The target is a helix-turn-helix transcriptional regulator from Morganella morganii.

Target sequence: MKLKDSELNARIGNKIKEIRTTLDMTEDQLAWEVGASVKDISQYESGIMPIPVDTFFLISRVLNVSVIELLSDYFSNSGSEHTLTH

Starting nanobody, numbered sequentially along the chain: EVQLVESGGGLVQPGGSLRLSCAASGRTFGVKQFGWFRQAPGKGRELVASINTGDDSPYYPDSVEGRFTISRDNAKRMVYLQMNSLRAEDTAVYYCAALSDSPDYPFQSYWGQGTQVTVSS

The two are predicted to dock like this:
């Protein structure tokens, strides 16, 4: 029933964690920058809780990446394996 | 629009204590959080305490939990960091920070110039 939402949240959360750790930024620092609790950031990154839209855009700004990049793993895995004839 | 000035840094022996102060001025009515960050040479900046201005709830990472205490005196516009049981690994420049909400720039961080804390025997 909510499997697609769970997969979306997990893909986004993993991408956020990947980019954040590449920047040597802790969860505490990201939480500070977006005005969220550290618990909320941890839950977003693990995929347990969906990210509010305004928080999602703030995260993209803080990490200096586009929203499209944050979504890239989900779209790549959910249907971007199309034929080369596309 | 928020100015922050730290004081109280210095040299202290392991196991000792220091109290850092941060004087806030300017448009402080919009500040949502105050915090203390530290940066050791060759390392990134690390949050060590924060306090929410709405309910004064503090946050501490595990590395300082039980040893550091953040507090505010709103009437004096002061933020404090009480540091106890100091260790050599606490040696860093400590920065006061404010996260402010404004109509033009949501969630903008303001930083002080830093105060050095050195823990050495």
């Amino acid at each position: 029933m909510k499997l697609k939402d769970s997969e979306l949240n997990a893909r986004i959360g993993n991408k956020i964690k990947e980019i954040r750790t590449t920047l040597d930024m802790t969860e505490d620092q990201l939480a500070w920058e977006v005005g969220a609790s550290v618990k909320d950031i941890s839950q977003y990154e693990s995929g347990i809780m969906p990210i509010p839209v305004d928080t999602f855009f703030l995260i993209s700004r803080v990490l200096n990446v586009s929203v499209i990049e944050l979504l890239s793993d989900y779209f790549s895995n959910s249907g971007s394996e199309h034929t080369l004839t596309h | 629009e928020v100015q922050l000035v730290e004081s109280g840094g210095g040299l202290v022996q392991p196991g000792g204590s220091l109290r850092l102060s941060c004087a806030a001025s300017g448009r402080t009515f919009g500040v949502k959080q105050f915090g203390w960050f530290r940066q050791a040479p060759g390392k990134g900046r690390e949050l060590v305490a924060s306090i929410n201005t709405g309910d004064d709830s503090p946050y501490y990472p595990d590395s300082v939990e039980g040893r550091f205490t953040i507090s505010r005196d709103n009437a004096k516009r002061m933020v404090y960091l009480q540091m106890n049981s100091l260790r050599a690994e606490d040696t860093a420049v400590y920065y006061c920070a404010a996260l402010s909400d404004s109509p033009d720039y949501p969630f903008q961080s303001y930083w002080g110039q830093g105060t050095q804390v050195t823990v050495s025997s």

Every structure and every effect on binding described here is a computed prediction, not a measurement.

## Design 1: S109K

Ser109, in the nanobody's CDR3, makes a hydrogen bond to Trp32 on a target helix. S109K replaces it with a long, positively charged lysine.

The design ranks worse than the starting nanobody, which remains the incumbent, or best design so far. No reliable pose emerges. Lysine probably cannot reproduce a bond made by a short hydroxyl side chain so close to the backbone.

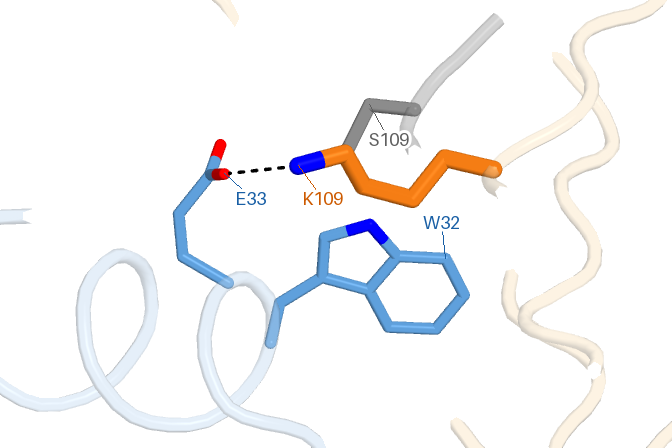
S109K beside target Trp32 and Glu33, with the old side chain in gray, the new one in orange and target residues in blue. Only one of the repeated predictions is pictured each time, with dashes for its possible hydrogen bonds; the text goes by what most predictions agree on, which may be fewer bonds.

## Design 2: N52F

Asn52, in CDR2, has no consistent contact with the target. N52F puts an aromatic ring in its place.

This ranks better and becomes the incumbent. Phe52 lies against the target loop formed by Gly35, Ala36 and Ser37. Such small residues leave the backbone accessible, and a flat, nonpolar ring likely covers that surface better than asparagine can.

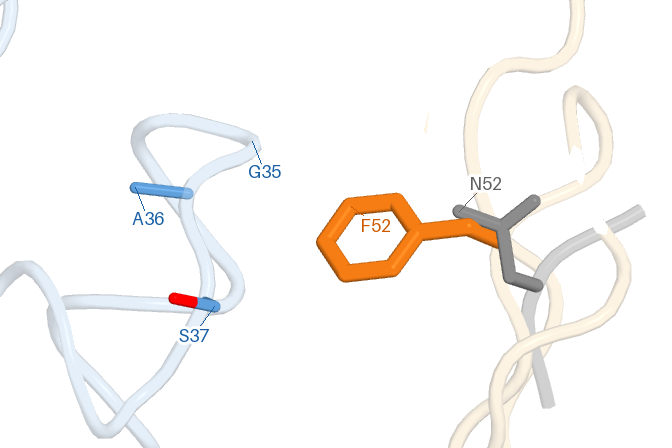
N52F with target Gly35, Ala36 and Ser37.

## Design 3: Q33Y+S50G+A97E+L99P

All four of these binder residues rest against target Trp32: Gln33 in CDR1, Ser50 in CDR2, and Ala97 and Leu99 in CDR3. Gln33 also hydrogen bonds to the tryptophan's backbone.

The combination ranks far worse, and its placement on the target is uncertain. No single mutation can be blamed, but together they add bulk and charge, remove a side chain and constrain the backbone, all around the same ring.

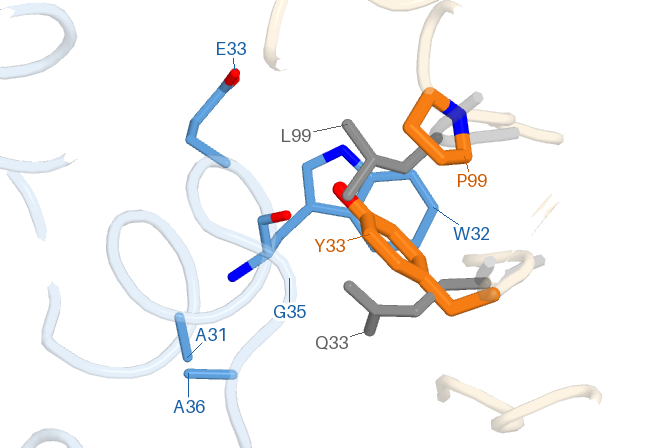
Q33Y and L99P laid onto the incumbent's pose, with target Ala31, Trp32, Glu33, Gly35 and Ala36.

## Design 4: F52Y

Binder Phe52 covers the target loop from Gly35 to Ser37. F52Y adds a hydroxyl to the tip of its ring.

The design ranks far worse, so phenylalanine stays. The hydroxyl may crowd the loop or lose water without finding a partner, though with no dependable pose the size of the drop is unexplained.

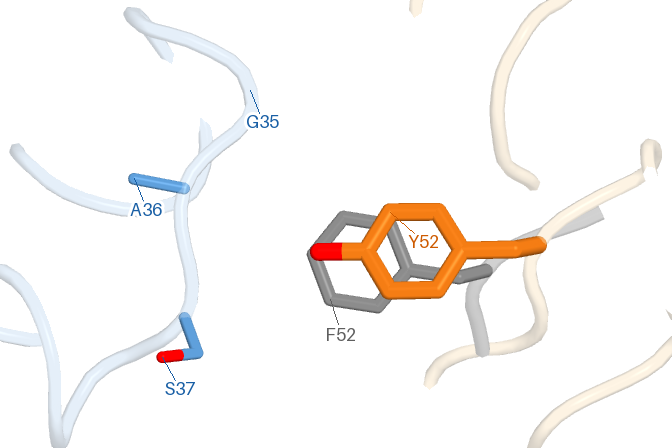
F52Y with target Gly35, Ala36 and Ser37.

## Design 5: S109T

Binder Ser109 still hydrogen bonds to target Trp32. S109T retains a hydroxyl and adds a methyl group next to it.

Threonine ranks better, and the incumbent now carries N52F+S109T. Thr109 keeps the hydrogen bond and also presses against the tryptophan. Unlike lysine, it seems to add nonpolar contact while holding the polar group at the original distance.

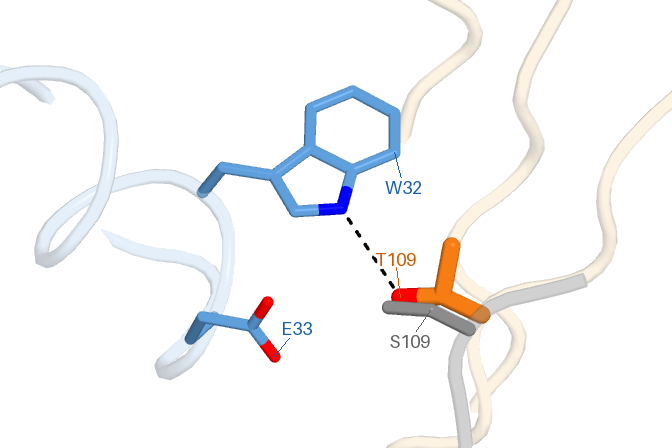
S109T with target Trp32 and Glu33.

## Design 6: L99G

Leu99, in CDR3, lies against target Trp32. L99G removes its side chain entirely.

The result ranks far worse, with no convincing arrangement of the complex. Leucine probably forms a hydrophobic wall beside the tryptophan, and glycine would leave a gap while making the loop more flexible.

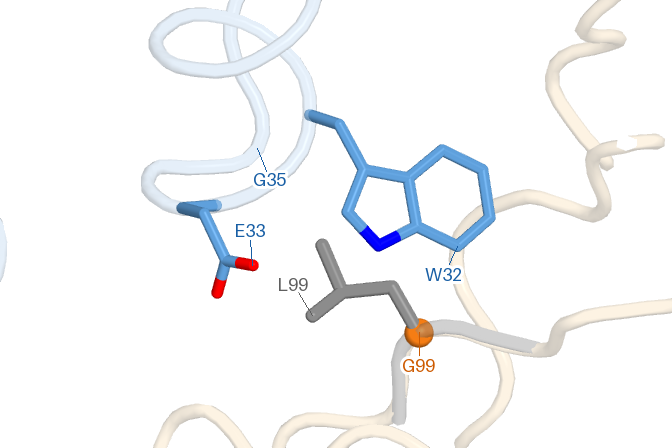
L99G laid onto the incumbent's pose, with target Trp32, Glu33 and Gly35.

## Design 7: Q33T

Gln33, in CDR1, also leans on target Trp32. Q33T substitutes a shorter, branched polar residue.

This design ranks far worse and yields no trustworthy pose. With the surrounding CDR1 sequence unchanged, threonine may be unable to replace the contact that the longer glutamine makes.

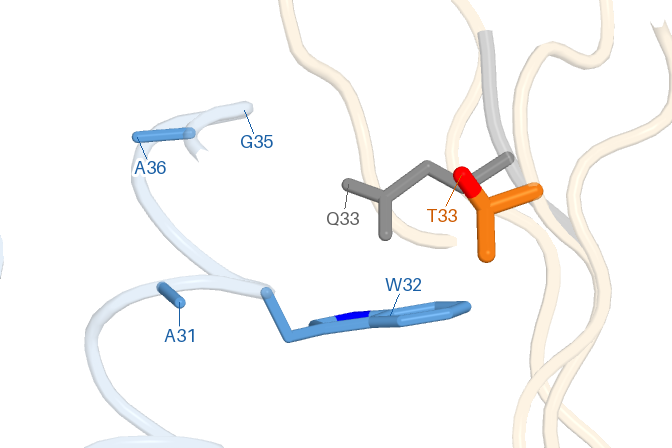
Q33T with target Ala31, Trp32, Gly35 and Ala36.

## Design 8: G35M+F52Y+A98K+T109Y

Binder Gly35 in CDR1 and Ala98 in CDR3 only graze target Trp32, while Thr109 bonds to it and rests against it. Phe52 contacts target Gly35 and Ser37. Each receives a larger side chain.

Together they rank far worse, and the binding geometry is unresolved. F52Y has already done poorly in an earlier incumbent, so crowding near the tryptophan is only one possible cause.

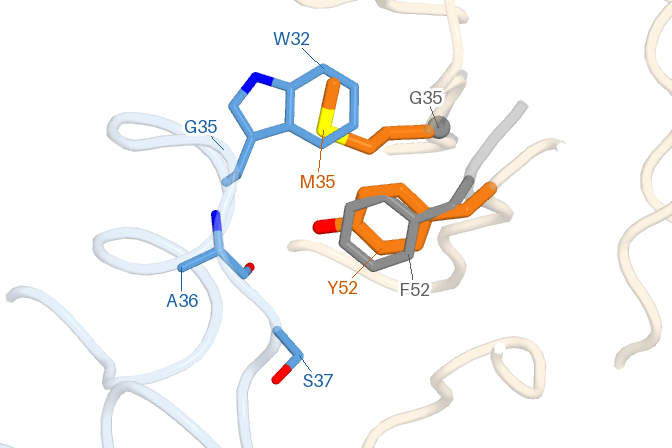
F52Y and G35M laid onto the incumbent's pose, with target Trp32, Gly35, Ala36 and Ser37.

## Design 9: K32H+Q33T+F34Y+G54S

Three of these mutations are adjacent in CDR1, where Lys32 has no regular target contact, Gln33 lies against target Trp32 and Phe34 just brushes it. Gly54, in CDR2, makes no lasting contact.

The design ranks better, and all four mutations join the incumbent. Binder His32 now meets target Gly35, as does Phe107 from CDR3. Thr33 rests against Trp32, Tyr34 still only brushes it, and Ser54 remains without a steady partner.

Fuller coverage of the target loop may explain the gain, but the credit cannot be divided. Q33T ranks far worse alone, so its effect evidently depends on the accompanying mutations.

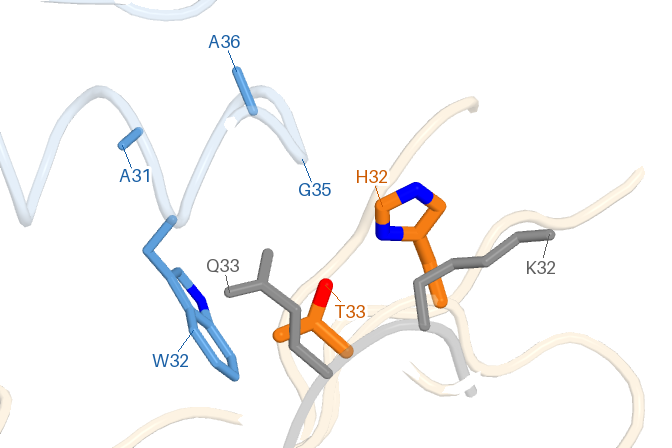
Q33T and K32H with target Ala31, Trp32, Gly35 and Ala36.

## Design 10: P106L

In the incumbent, CDR3 residue Pro106 makes only glancing contact with Leu58 and Arg61 on a target helix. P106L offers a longer nonpolar side chain.

It ranks about the same, and proline is kept. Leu106 does settle against Arg61. Contact with a flexible arginine may be worth little, or the gain may be offset by losing proline's rigidity.

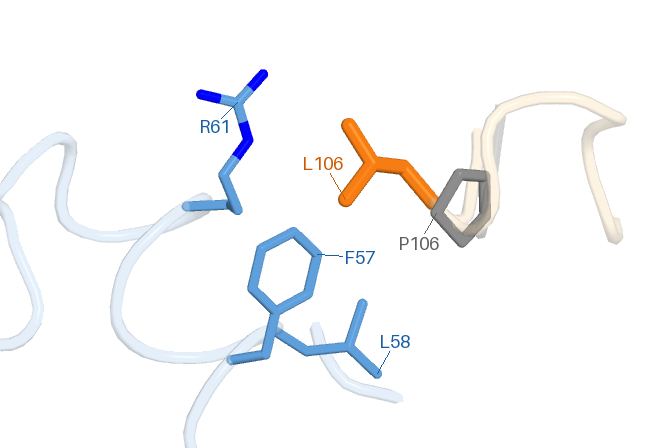
P106L with target Phe57, Leu58 and Arg61.

## Design 11: G35M

Binder Gly35 sits at the very edge of contact with target Trp32. G35M, previously part of a combination, now introduces methionine alone.

The design ranks far worse, with no well-defined pose. The glycine's slight contact may be misleading: its lack of a side chain could be what leaves room for the tryptophan.

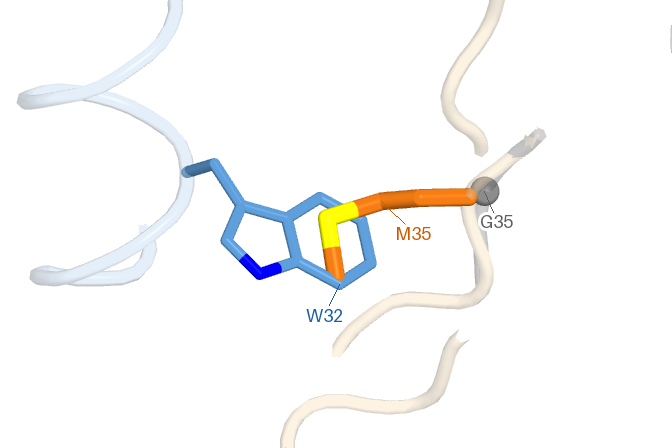
G35M laid onto the incumbent's pose, with target Trp32.

## Design 12: D101R

Asp101, in CDR3, has no persistent contact with the target. D101R reverses its charge and lengthens the side chain.

Arginine ranks far worse, and the complex cannot be placed with confidence. The contacts do not explain this. Aspartate might help shape the loop that presents Leu99 and Phe107.

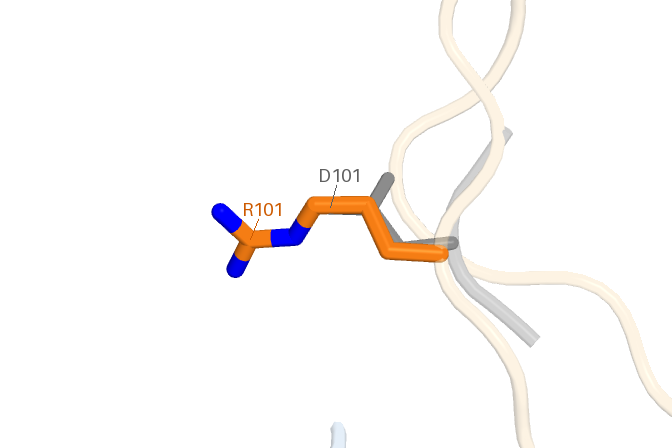
D101R, with no target residue close enough to be drawn.

## Design 13: S50L

Ser50, in CDR2, sits against target Trp32. S50L exchanges it for a larger, hydrophobic leucine.

This ranks far worse and gives no credible pose. Leucine often pairs well with tryptophan, but here the space probably fits something closer to serine's size.

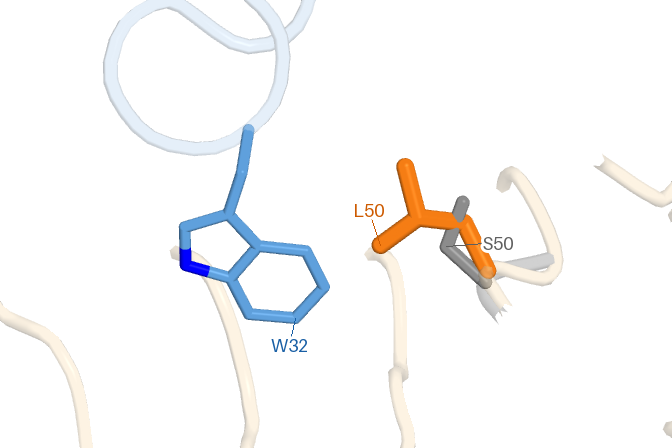
S50L laid onto the incumbent's pose, with target Trp32.

## Design 14: G35A

G35A adds just a methyl group to binder Gly35, which skims target Trp32.

Alanine ranks far worse, again without a reliable pose. Since methionine does the same, the site may have no room for any side chain, or the nanobody may need glycine's backbone freedom here.

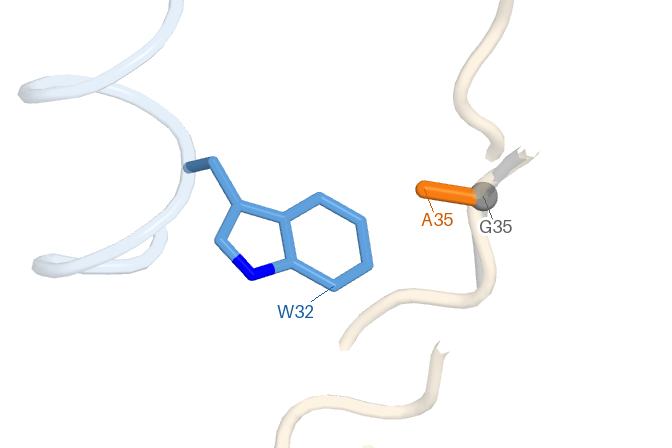
G35A laid onto the incumbent's pose, with target Trp32.

## Design 15: S50F+Y59K+P106N+T109V

Binder Ser50 and Thr109 both contact target Trp32, the latter with a hydrogen bond, and Pro106 lightly touches Leu58 and Arg61. Tyr59, in CDR2, hydrogen bonds to target Asp28 and lies against both it and Val38.

The set ranks far worse, leaving the pose in doubt. Phenylalanine may crowd the tryptophan, valine lacks threonine's hydroxyl, and lysine gives up tyrosine's ring even though its charge could suit Asp28. These effects cannot be separated.

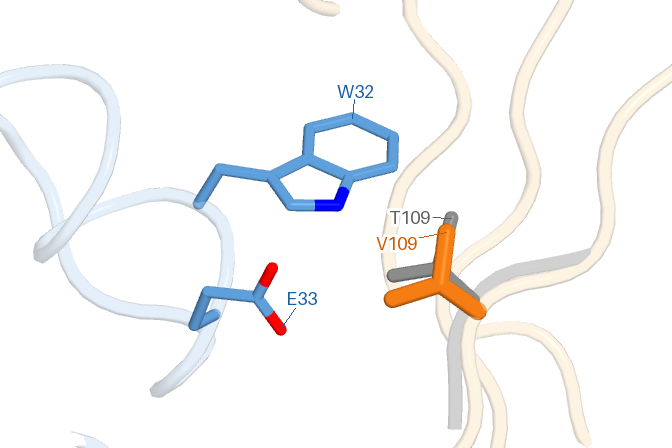
T109V laid onto the incumbent's pose, with target Trp32 and Glu33.

## Design 16: T33S

Binder Thr33 rests against target Trp32. T33S removes its methyl group and leaves the hydroxyl.

The ranking is essentially unchanged, and the incumbent keeps threonine. Ser33 still contacts the tryptophan, which suggests that the methyl contributes little in this version of CDR1.

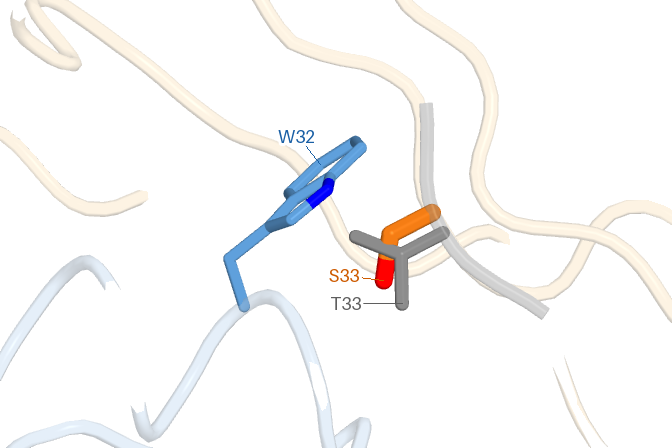
T33S with target Trp32.

## Design 17: T109R

Binder Thr109 provides both a hydrogen bond and close packing to target Trp32. T109R introduces a long, positively charged side chain.

It ranks far worse, and no firm pose is found. Arginine can stack on tryptophan, and target Glu33 is nearby, but the result echoes lysine's. This position appears to prefer a short side chain with a hydroxyl.

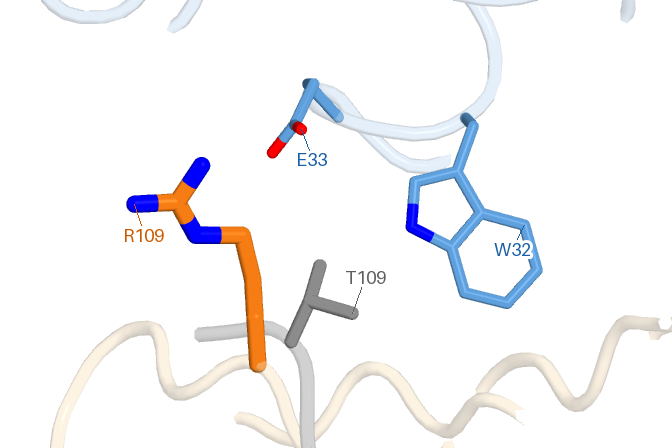
T109R laid onto the incumbent's pose, with target Trp32 and Glu33.

## Design 18: S50G+A97P+A98V+P106H

Binder Ser50 and Ala97 lie against target Trp32, and Ala98 grazes it. Pro106 sits at the fringe of target Leu58 and Arg61.

These mutations together rank far worse, with no secure placement on the target. Proline followed by a branched valine could distort the base of CDR3, and glycine removes a side chain from beside the tryptophan, but none is tested alone.

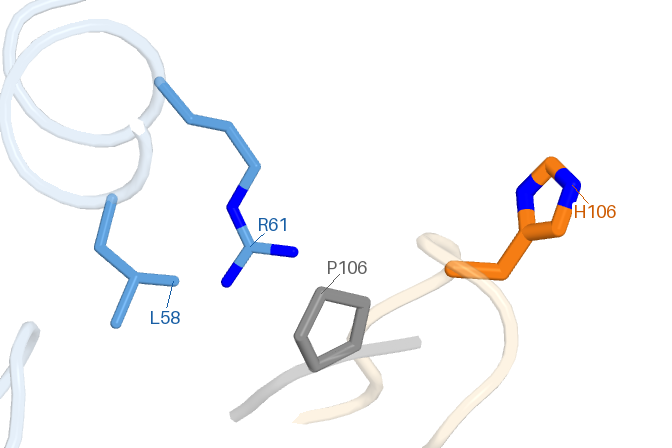
P106H laid onto the incumbent's pose, with target Leu58 and Arg61.

## What this target wants

The best design overall is design 9, which carries K32H+Q33T+F34Y+N52F+G54S+S109T. It ranks far better than the starting nanobody, and its predicted interface is moderately confident.

Final sequence: EVQLVESGGGLVQPGGSLRLSCAASGRTFGVHTYGWFRQAPGKGRELVASIFTSDDSPYYPDSVEGRFTISRDNAKRMVYLQMNSLRAEDTAVYYCAALSDSPDYPFQTYWGQGTQVTVSS

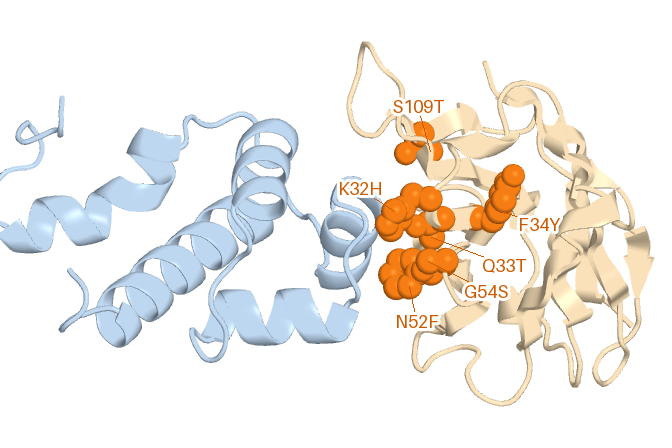
The final complex, with the target in pale blue, the binder in pale orange and side chains that differ from the start as orange spheres.

Above all, the predictions favor a close fit around target Trp32. The binder surrounds it with nonpolar Phe37, Ala97 and Leu99 and small, polar Thr33, Ser50 and Thr109. Position 109 does best with threonine, which combines a hydrogen bond with packing, and position 35 with glycine. Threonine and serine serve about equally at position 33, but only have support alongside the other mutations of design 9.

On the neighboring target loop, the predictions favor rings. Binder Phe52 covers Ala36 and Ser37, while His32 and Phe107 meet Gly35, although histidine's own contribution is not isolated.

The remaining contacts are never tested singly. Binder Phe107 also lies against target Val34 and Leu58 and makes a backbone hydrogen bond to Arg61. Tyr59 bonds to target Asp28 and touches Val38, while in the framework Leu47 rests on Asp28 and Arg45 makes a backbone hydrogen bond to Gln29.

The predictions argue against long, positive side chains at binder position 109, bulk at 50, anything larger than glycine at 35, tyrosine at 52 and stripping away Leu99. They also favor keeping Asp101 over arginine, even though it has no steady contact with the target.